Engineer: A serine marks this site, the one on which acyl carrier proteins hold their phosphopantetheine arm. Our target is an acyl carrier protein from Actinomycetes, and the binder is an antibody Fv.

Target sequence: MADRQYIVESVQQRLREVVPDLREETLDADKDLREFAGFDSLGVLEILVWLESEFSLVIPDEELNIDNFSSVGKMADYVVDHR

Starting design: VH: QVQLVQSGAEVKKPGSSVKVSCKASGGSISNFGISWVRQAPGQGLEWMGWISLELGRTNYAQKFQGRVIITADESSNTAYMELNSLKSEDTAVYYCAKDHGPELRGGLLIYYGAMDIWGQGTMVTVSS VL: DIVLTQTPLSLPVSLGDQASISCRSSQSLLHRLQPNQLHWYLQKPGQSPKLLIYKVSDRASGVPDRFSGSGSGTDFTLKISRVEAEDLGVYFCSQGTVGYPITFGAGTKLELK

Co-folded model of the target and the binder:
Amino acid sequence: MADRQYIVESVQQRLREVVPDLREETLDADKDLREFAGFDSLGVLEILVWLESEFSLVIPDEELNIDNFSSVGKMADYVVDHR
Amino acid sequence: QVQLVQSGAEVKKPGSSVKVSCKASGGSISNFGISWVRQAPGQGLEWMGWISLELGRTNYAQKFQGRVIITADESSNTAYMELNSLKSEDTAVYYCAKDHGPELRGGLLIYYGAMDIWGQGTMVTVSS
Amino acid sequence: DIVLTQTPLSLPVSLGDQASISCRSSQSLLHRLQPNQLHWYLQKPGQSPKLLIYKVSDRASGVPDRFSGSGSGTDFTLKISRVEAEDLGVYFCSQGTVGYPITFGAGTKLELK
Repeated sequence: MADRQYIVESVQQRLREVVPDLREETLDADKDLREFAGFDSLGVLEILVWLESEFSLVIPDEELNIDNFSSVGKMADYVVDHR
Repeated sequence: QVQLVQSGAEVKKPGSSVKVSCKASGGSISNFGISWVRQAPGQGLEWMGWISLELGRTNYAQKFQGRVIITADESSNTAYMELNSLKSEDTAVYYCAKDHGPELRGGLLIYYGAMDIWGQGTMVTVSS
Repeated sequence: DIVLTQTPLSLPVSLGDQASISCRSSQSLLHRLQPNQLHWYLQKPGQSPKLLIYKVSDRASGVPDRFSGSGSGTDFTLKISRVEAEDLGVYFCSQGTVGYPITFGAGTKLELK
């Protein structure tokens, strides 16, 4: 099982790859990603597809919303809590 | 039902630009994505890019990055595709097309990439 | 980019025949949150393409039930149970969401023998 720091770093790298507005950003774990235009339904869906595959998760539809995944920290906590 | 009507045929010289319009009726372009697809004579279909005013997004195929500009104007309910630095290889019919989505899945908007309504096409001929 | 390979490129038929067209993807299209986004279009001579099938198997509005789609992962099939004259033309498969490059197969021409 990957530790939280590994998950944080993996998520940061993936976000920089798929959301161009984040490519040059320092992505502190608690930074609100909703501030960036590219962090919308399409960008979030792309990240969540990757998150499910990378960490062998299933995210139920009722949890598929931008607010649940609005920071690197929230994404990492979700992985830790559902692995 | 949504309908898409495109501007008329154009004849252009190499090195010039063309801007094709795509006017929607029966629905607002604020509510669906518009793709641009071209077809050279006797050839297949080639996706150029897409715009969603709802998401505030524009995406382009890598082949056209730097030469294509896709925009939309809510007040006229019209999308536009501008292709710059035209070459003879750009001779084609240019289509606009409405995406079938979006649909909600949980709190996320899902776009299918399926183009359910197409404009009539605009022939652009590039010749010296 | 994901390459879609259609076979055959030309499919001669008689009216009333069954027809089957294959579309193979260079990568798996199987995603739980983004289900197989593989679509089929018909383009008749002199016309714009028309959506027939989206998401592998869902018929678009007004498309007769003699058209069916199937497949998963890398292999997808369009079937026509009884070909009619209005079915003649070029069939294209496509893949992708608008957030990624959309690509098309090269087309399959359905034509009379």

Analyst: Every structure and binding effect here is a computer prediction rather than a measurement. Numbering is sequential along each chain; binder residues carry VH or VL, and unprefixed ones are the target's.

That serine, S41, hydrogen-bonds to the backbone of VH L109. Beside it, VH L108 and VL L33 cover a hydrophobic patch that includes L45 and L64. Around the edge, VH R57, VH R105 and VL R32 form salt bridges with D40, D61 and E52 respectively.

Engineer: How would binding shift if the binder took on VH R57K + VH L109F?

Analyst: It would likely weaken sharply. VH R57, in CDR-H2, pairs with D40, hydrogen-bonds to the G38 backbone and rests on L42, while VH L109, in CDR-H3, holds S41. The variant has no reliable bound structure, so neither mutation can be singled out.

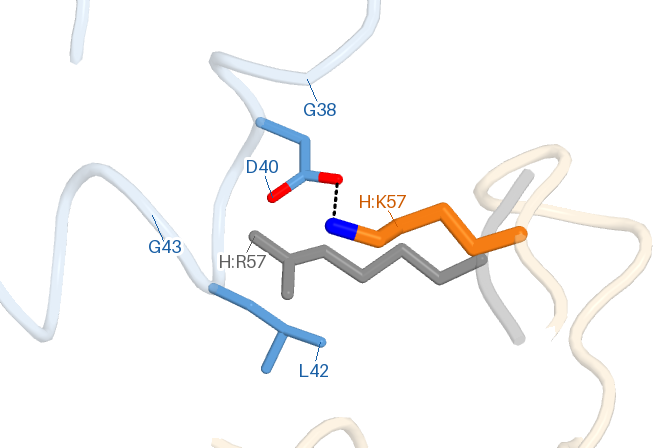
VH R57K near target G38, D40 and L42, with the old side chain gray, the new one orange and target residues blue. In every panel, a dashed line is a polar contact in that particular model; a bond that most other predictions lack is treated as absent in the text.

Engineer: Characterise the binding outcome of VH G106F + VL L33Y.

Analyst: Severely impaired binding is predicted. VH G106 only grazes D61 and L64, but VL L33, in CDR-L1, nestles among L45, L48, V49, E52 and L64. Either new ring might crowd the interface, though no dependable pose emerges to show it.

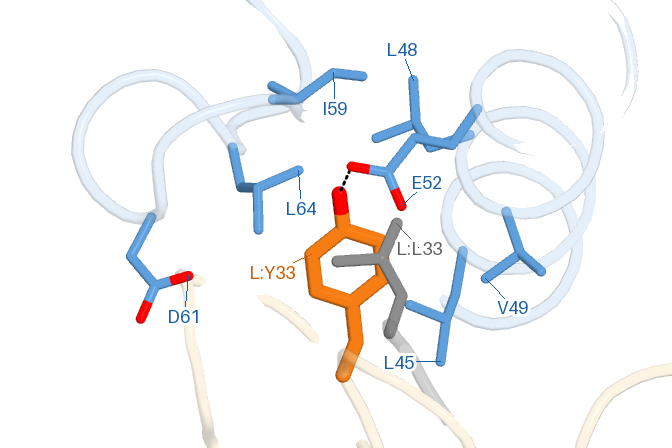
VL L33Y among target L45, L48, V49, E52 and L64.

Engineer: Does VH L108Y + VL R32V disrupt association with the target?

Analyst: Yes, the predicted disruption is large. VH L108 lies against S41, V44, L45, L64 and N65. VL R32 pairs with E52, touches V58 and hydrogen-bonds to the I59 backbone. Valine's side chain cannot make those polar bonds, and tyrosine needs more room than leucine, but the variant's placement is too uncertain to say which matters.

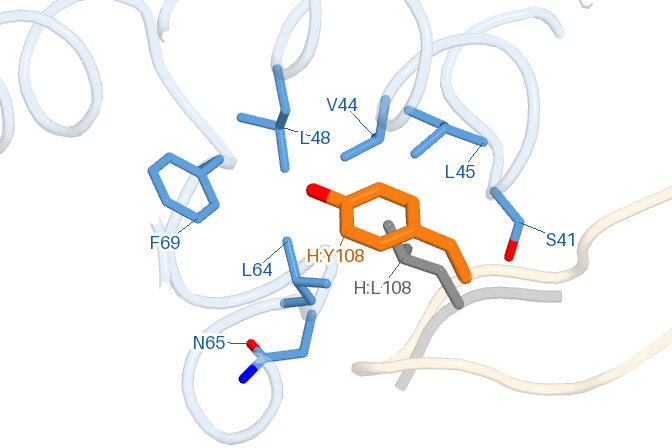
VH L108Y laid onto the earlier design's pose, with target S41, V44, L45, L64 and N65.

Engineer: How would binding change with VH R105Q + VL G99F?

Analyst: It would probably become much weaker. In CDR-H3, VH R105 contacts D61 and L64; glutamine loses the salt bridge and hardly reaches either. In CDR-L3, VL G99 only skims L42, whereas phenylalanine presses on L45 and E46. Meanwhile VH G107 loses its backbone bond to L64, and VH L108 leaves L45 and N65. That loosening of CDR-H3 may be the cost, whichever mutation causes it.

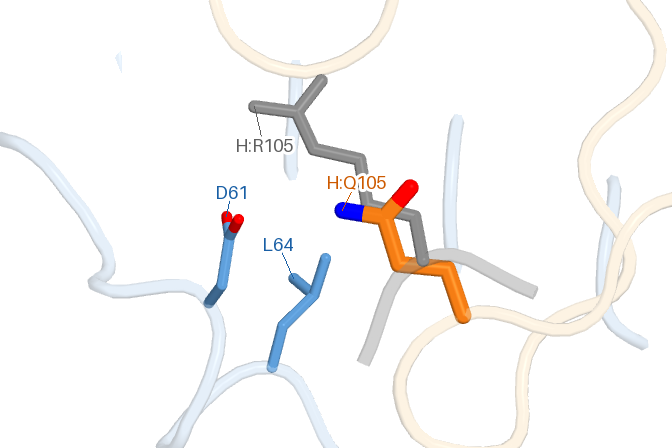
VH R105Q beside target D61 and L64.

Engineer: Characterise the outcome of VH G106K + VH G107R.

Analyst: Greatly impaired binding is expected. The lysine gains a salt bridge to D61, but VH R105 loses its own, and the new arginine gives up glycine's backbone bond to L64. The pose shifts, bringing VH R57 to E46 and VL V98 to L45 and E46. These glycines may permit a loop shape that larger residues disturb.

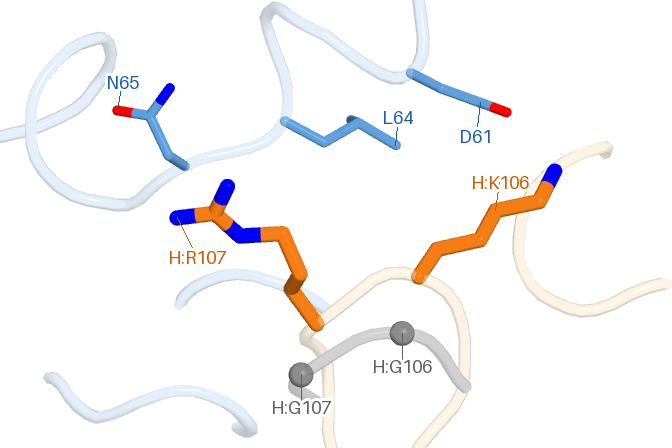
VH G106K + VH G107R near target D61, L64 and N65, with the old binder laid onto the new pose.

Engineer: Does VL V98L disrupt association?

Analyst: No, association is predicted to improve. VL V98, in CDR-L3, has no lasting target contact, while leucine reaches L45 and E46. VL Q34 lets go of L45, but the longer nonpolar side chain seems to cover this helix well enough to compensate. This variant replaces the start as the best design so far.

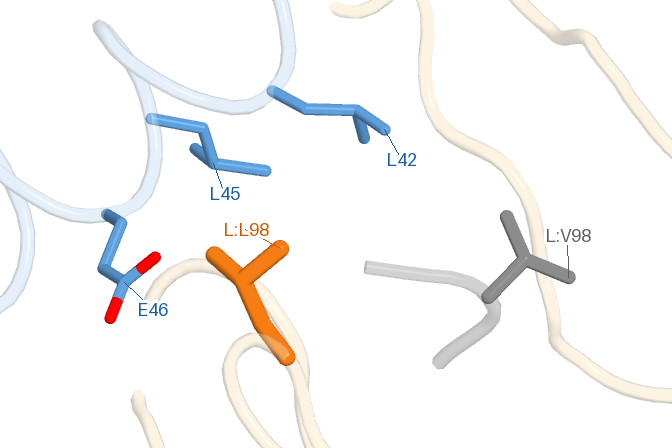
VL V98L near target L42, L45 and E46, with the old binder laid onto the new pose.

Engineer: How would binding shift on adding VH Y112P?

Analyst: It would likely weaken. Neither residue at this CDR-H3 position makes steady contact with the target, yet VL L98 loses L45 and E46, and VL Q34 returns to L45. The effect looks indirect, perhaps because proline reshapes the loop or removes support that the ring provides.

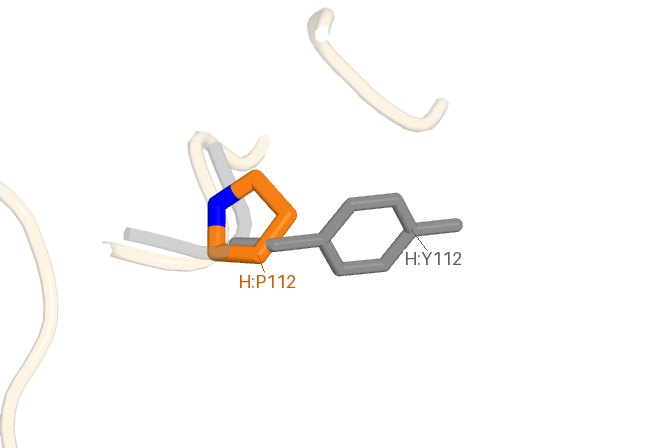
VH Y112P, with no target residue close enough to be drawn.

Engineer: Characterise the outcome of VH G106L + VH L109Y.

Analyst: Predicted binding is far poorer. Both mutations add bulk to CDR-H3, one near D61 and L64, the other where the backbone bonds to S41. The loop may no longer fit, but without a trustworthy pose the new contacts are unknown.

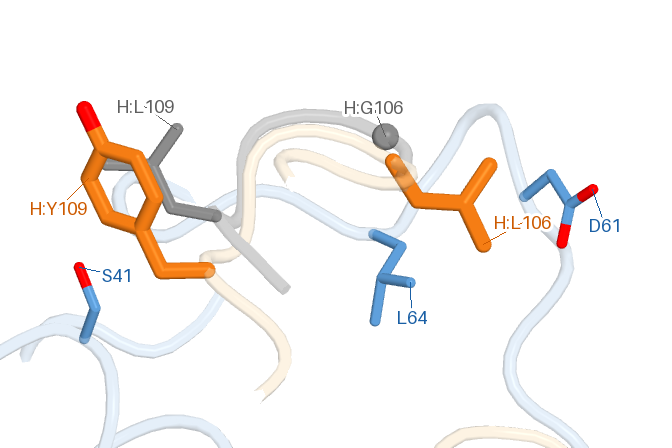
VH G106L + VH L109Y with target S41, D61 and L64.

Engineer: Does VL Q34M + VL T97F disrupt association?

Analyst: No, the pair is expected to promote it. In the best design so far, neither original residue holds the target steadily. Now methionine in CDR-L1 meets L45, and phenylalanine in CDR-L3 meets L42. Nonpolar side chains plausibly bury these leucines better than polar ones do, though the credit cannot be divided. Both are carried forward with VL V98L.

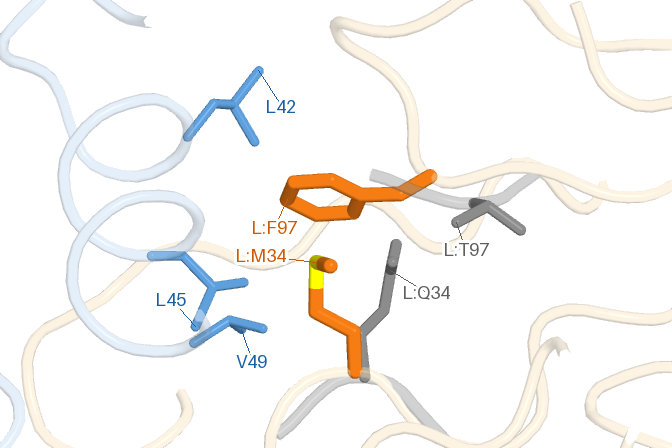
VL Q34M + VL T97F with target L42, L45 and V49.

Engineer: How would binding respond to adding only VL L33Y?

Analyst: It would probably fall steeply. Tyrosine keeps leucine's contacts with L45, V49, E52 and L64 and adds a hydrogen bond to E52, but loses L48. Leucine's fit in this hydrophobic patch appears to be worth more than the added polar bond.

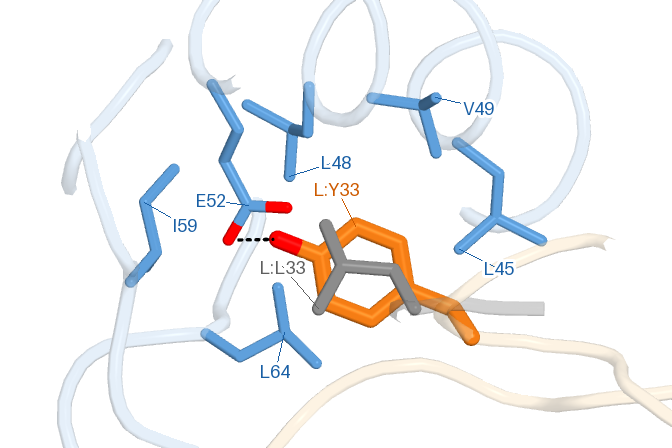
VL L33Y with target L45, L48, V49, E52 and L64.

Engineer: Characterise the outcome of VH R57I + VH L108I.

Analyst: Heavily impaired binding is predicted, with no credible bound arrangement. Isoleucine cannot replace the salt bridge from VH R57 to D40. In place of VH L108 it branches closer to the backbone, which might spoil the fit against V44, L45 and L64. Either could be responsible.

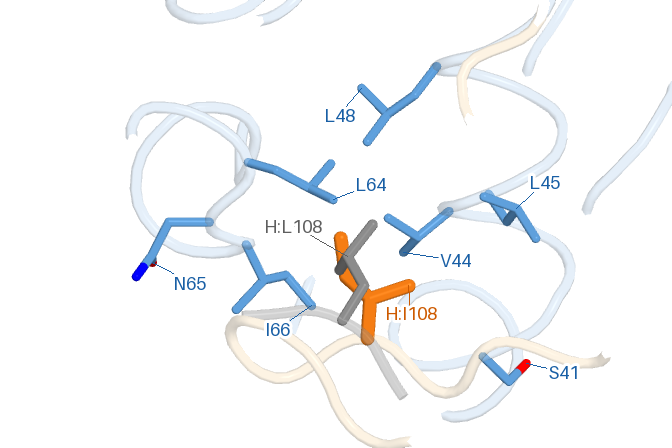
VH L108I among target S41, V44, L45, L64 and N65.

Engineer: Does VH L109S + VL R32K disrupt association?

Analyst: Yes, and the modelled loss is large. Serine preserves the backbone bond to S41. Lysine, despite its charge, loses arginine's salt bridge to E52 and bond to I59, and scarcely meets V58. That suggests arginine's reach and multiple hydrogen-bond donors matter, although the serine may contribute to the loss.

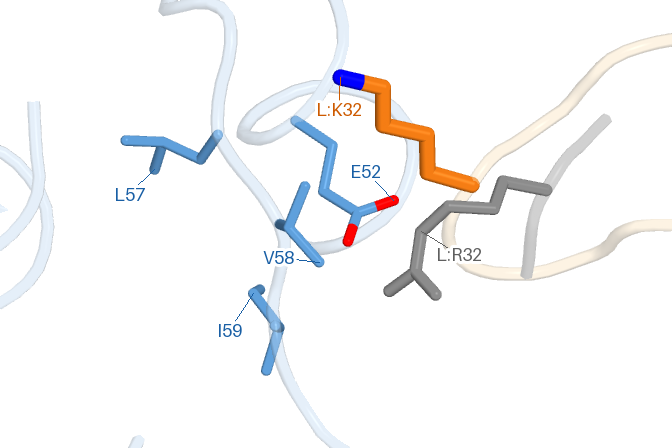
VL R32K beside target E52, L57, V58 and I59.

Engineer: How would binding shift with VH L109F + VH Y111S?

Analyst: It would likely weaken a great deal. VH L109 supplies the bond to S41, while VH Y111 has no stable target contact at this stage and may support CDR-H3 instead. The variant cannot be placed with confidence, so contacts do not settle the cause.

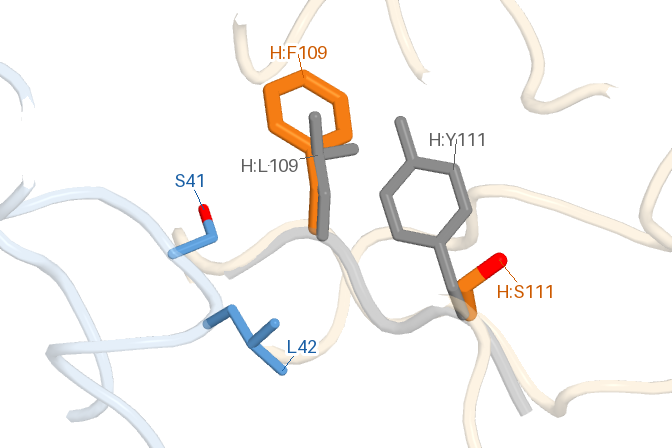
VH L109F + VH Y111S near target S41 and L42.

Engineer: Characterise the outcome of VH L55P + VH L109F.

Analyst: Much weaker binding is expected. VH L55, in CDR-H2, only brushes D40, S41 and L42; proline settles against D40, and VL Y100 gains L42. But VH F109 loses the backbone bond to S41. Every variant with an aromatic residue there fares badly, which casts suspicion on the ring, though none isolates it.

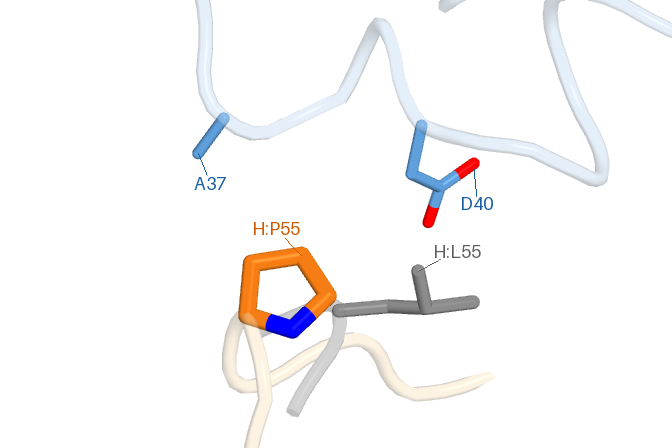
VH L55P near target A37 and D40, with the old binder laid onto the new pose.

Engineer: Does VH L108F disrupt association?

Analyst: Yes, severely, by prediction. Phenylalanine keeps all of leucine's partners and adds L48 and I66. However, VH R105 stops packing against D61 and L64, and VH G107 loses its bond to L64. The ring seems to win its contacts by displacing the neighbouring loop.

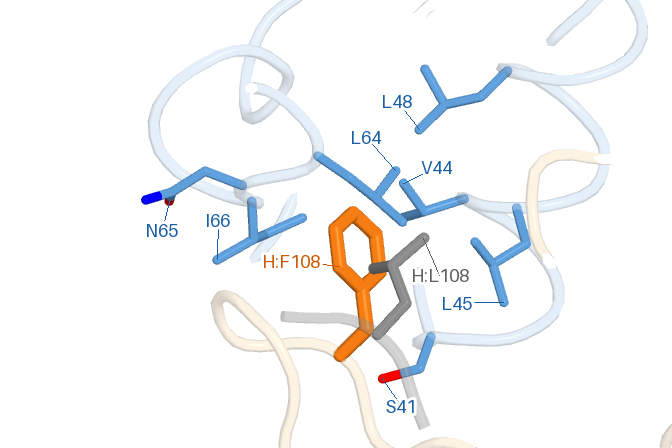
VH L108F among target V44, L45, L48, L64 and I66.

Engineer: How would binding change with VH G107Y + VL L33F?

Analyst: It would probably drop sharply. Tyrosine retains glycine's backbone bond and leans on L64 and N65, while phenylalanine keeps leucine's hydrophobic partners but loses E52. Nearby, VL R32 trades packing on V58 for E52, VH R105 leaves L64, and VH L108 leaves N65. Crowding by either ring is a plausible cause.

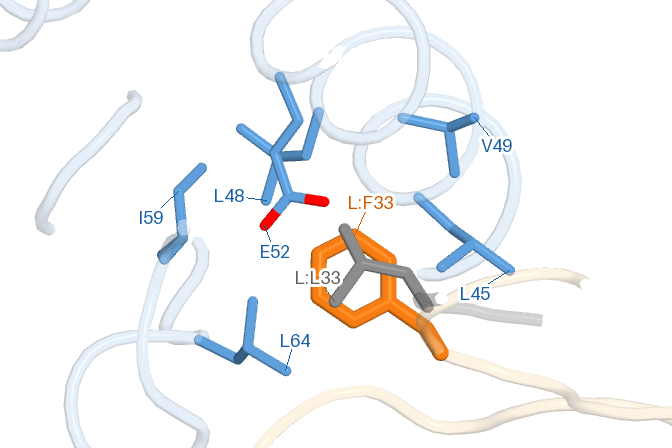
VL L33F among target L45, L48, V49, E52 and L64.

Engineer: Characterise the outcome of VH L55V + VL R32V.

Analyst: Strongly impaired binding is predicted. VH V55 sits more firmly on D40 and L42 than leucine does. VL V32 touches E52 and V58 but lacks the salt bridge and the I59 bond. The VL L33 backbone gains a bond to E52, while CDR-H3 loses packing on D61, L64 and N65. Losing arginine may be the main cost, though it is never replaced alone.

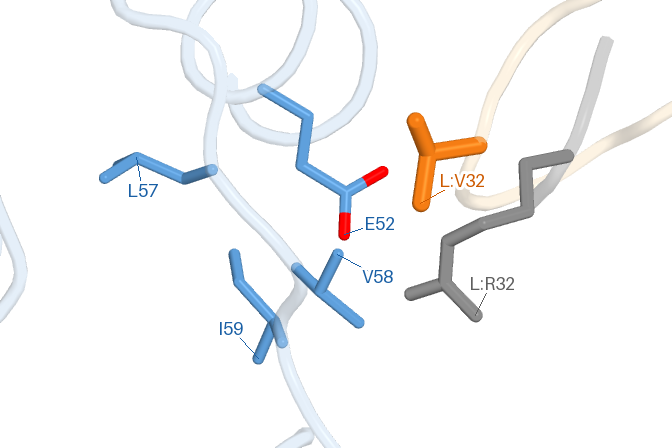
VL R32V beside target E52, L57, V58 and I59.

Engineer: Does VH R105L + VL H31T disrupt association?

Analyst: No, association is predicted to strengthen. Leucine gives up the salt bridge to D61 but stays against L64. In CDR-L1, threonine rests on V49, which histidine hardly reaches. The gain could come from either mutation, and the D61 bridge appears dispensable here, perhaps because water competes for charges at the edge. Both mutations are kept.

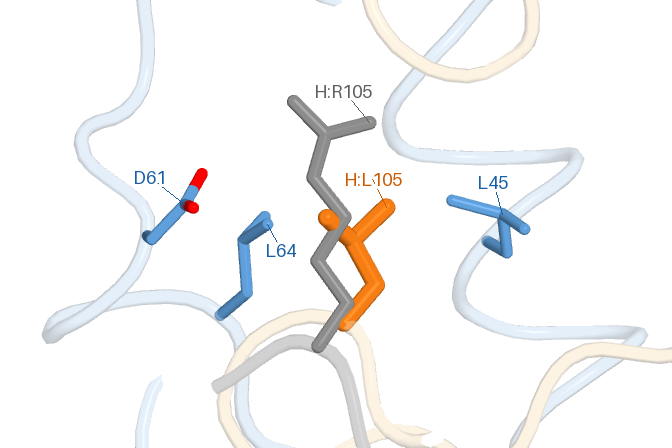
VH R105L with target L45, D61 and L64.

Engineer: Which design comes out best overall?

Analyst: The one carrying VH R105L + VL H31T + VL Q34M + VL T97F + VL V98L. Its predicted binding is far better than the starting design's, and its interface is modelled with confidence.

Final design: VH: QVQLVQSGAEVKKPGSSVKVSCKASGGSISNFGISWVRQAPGQGLEWMGWISLELGRTNYAQKFQGRVIITADESSNTAYMELNSLKSEDTAVYYCAKDHGPELLGGLLIYYGAMDIWGQGTMVTVSS VL: DIVLTQTPLSLPVSLGDQASISCRSSQSLLTRLMPNQLHWYLQKPGQSPKLLIYKVSDRASGVPDRFSGSGSGTDFTLKISRVEAEDLGVYFCSQGFLGYPITFGAGTKLELK

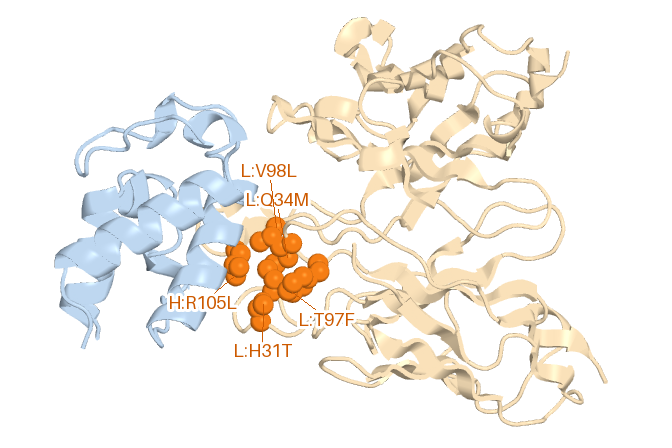
The whole final complex, with the target pale blue, the binder pale orange and side chains that differ from the start as orange spheres.

Engineer: What does this target want from a binder?

Analyst: The predictions favor leucines at VH 108 and VL 33, over the patch around L45 and L64. They also favor a CDR-H3 that keeps VH G106 and VH G107, with backbone bonds from VH G107 to L64 and from VH L109 to S41. At the edges, the best designs keep VL R32 against E52 and VH R57 against D40, although the evidence for both comes from paired mutations.

The predicted gains accompany modest, mostly nonpolar contacts around that core. VL L98 on L45 and E46 is the one isolated case; VL M34 on L45, VL T31 on V49 and VH L105 on L64 each arrive with another mutation. VL F97 is retained but has no steady contact in the final complex, where VH W50, VH L55, VH R57 and VH Y111 cover L42.

The predictions disfavor aromatic rings at VH 108 and VL 33, even when they add a contact or a hydrogen bond, and proline at VH 112. Less certainly, they argue against rings at VH 109 and bulky replacements for the two CDR-H3 glycines.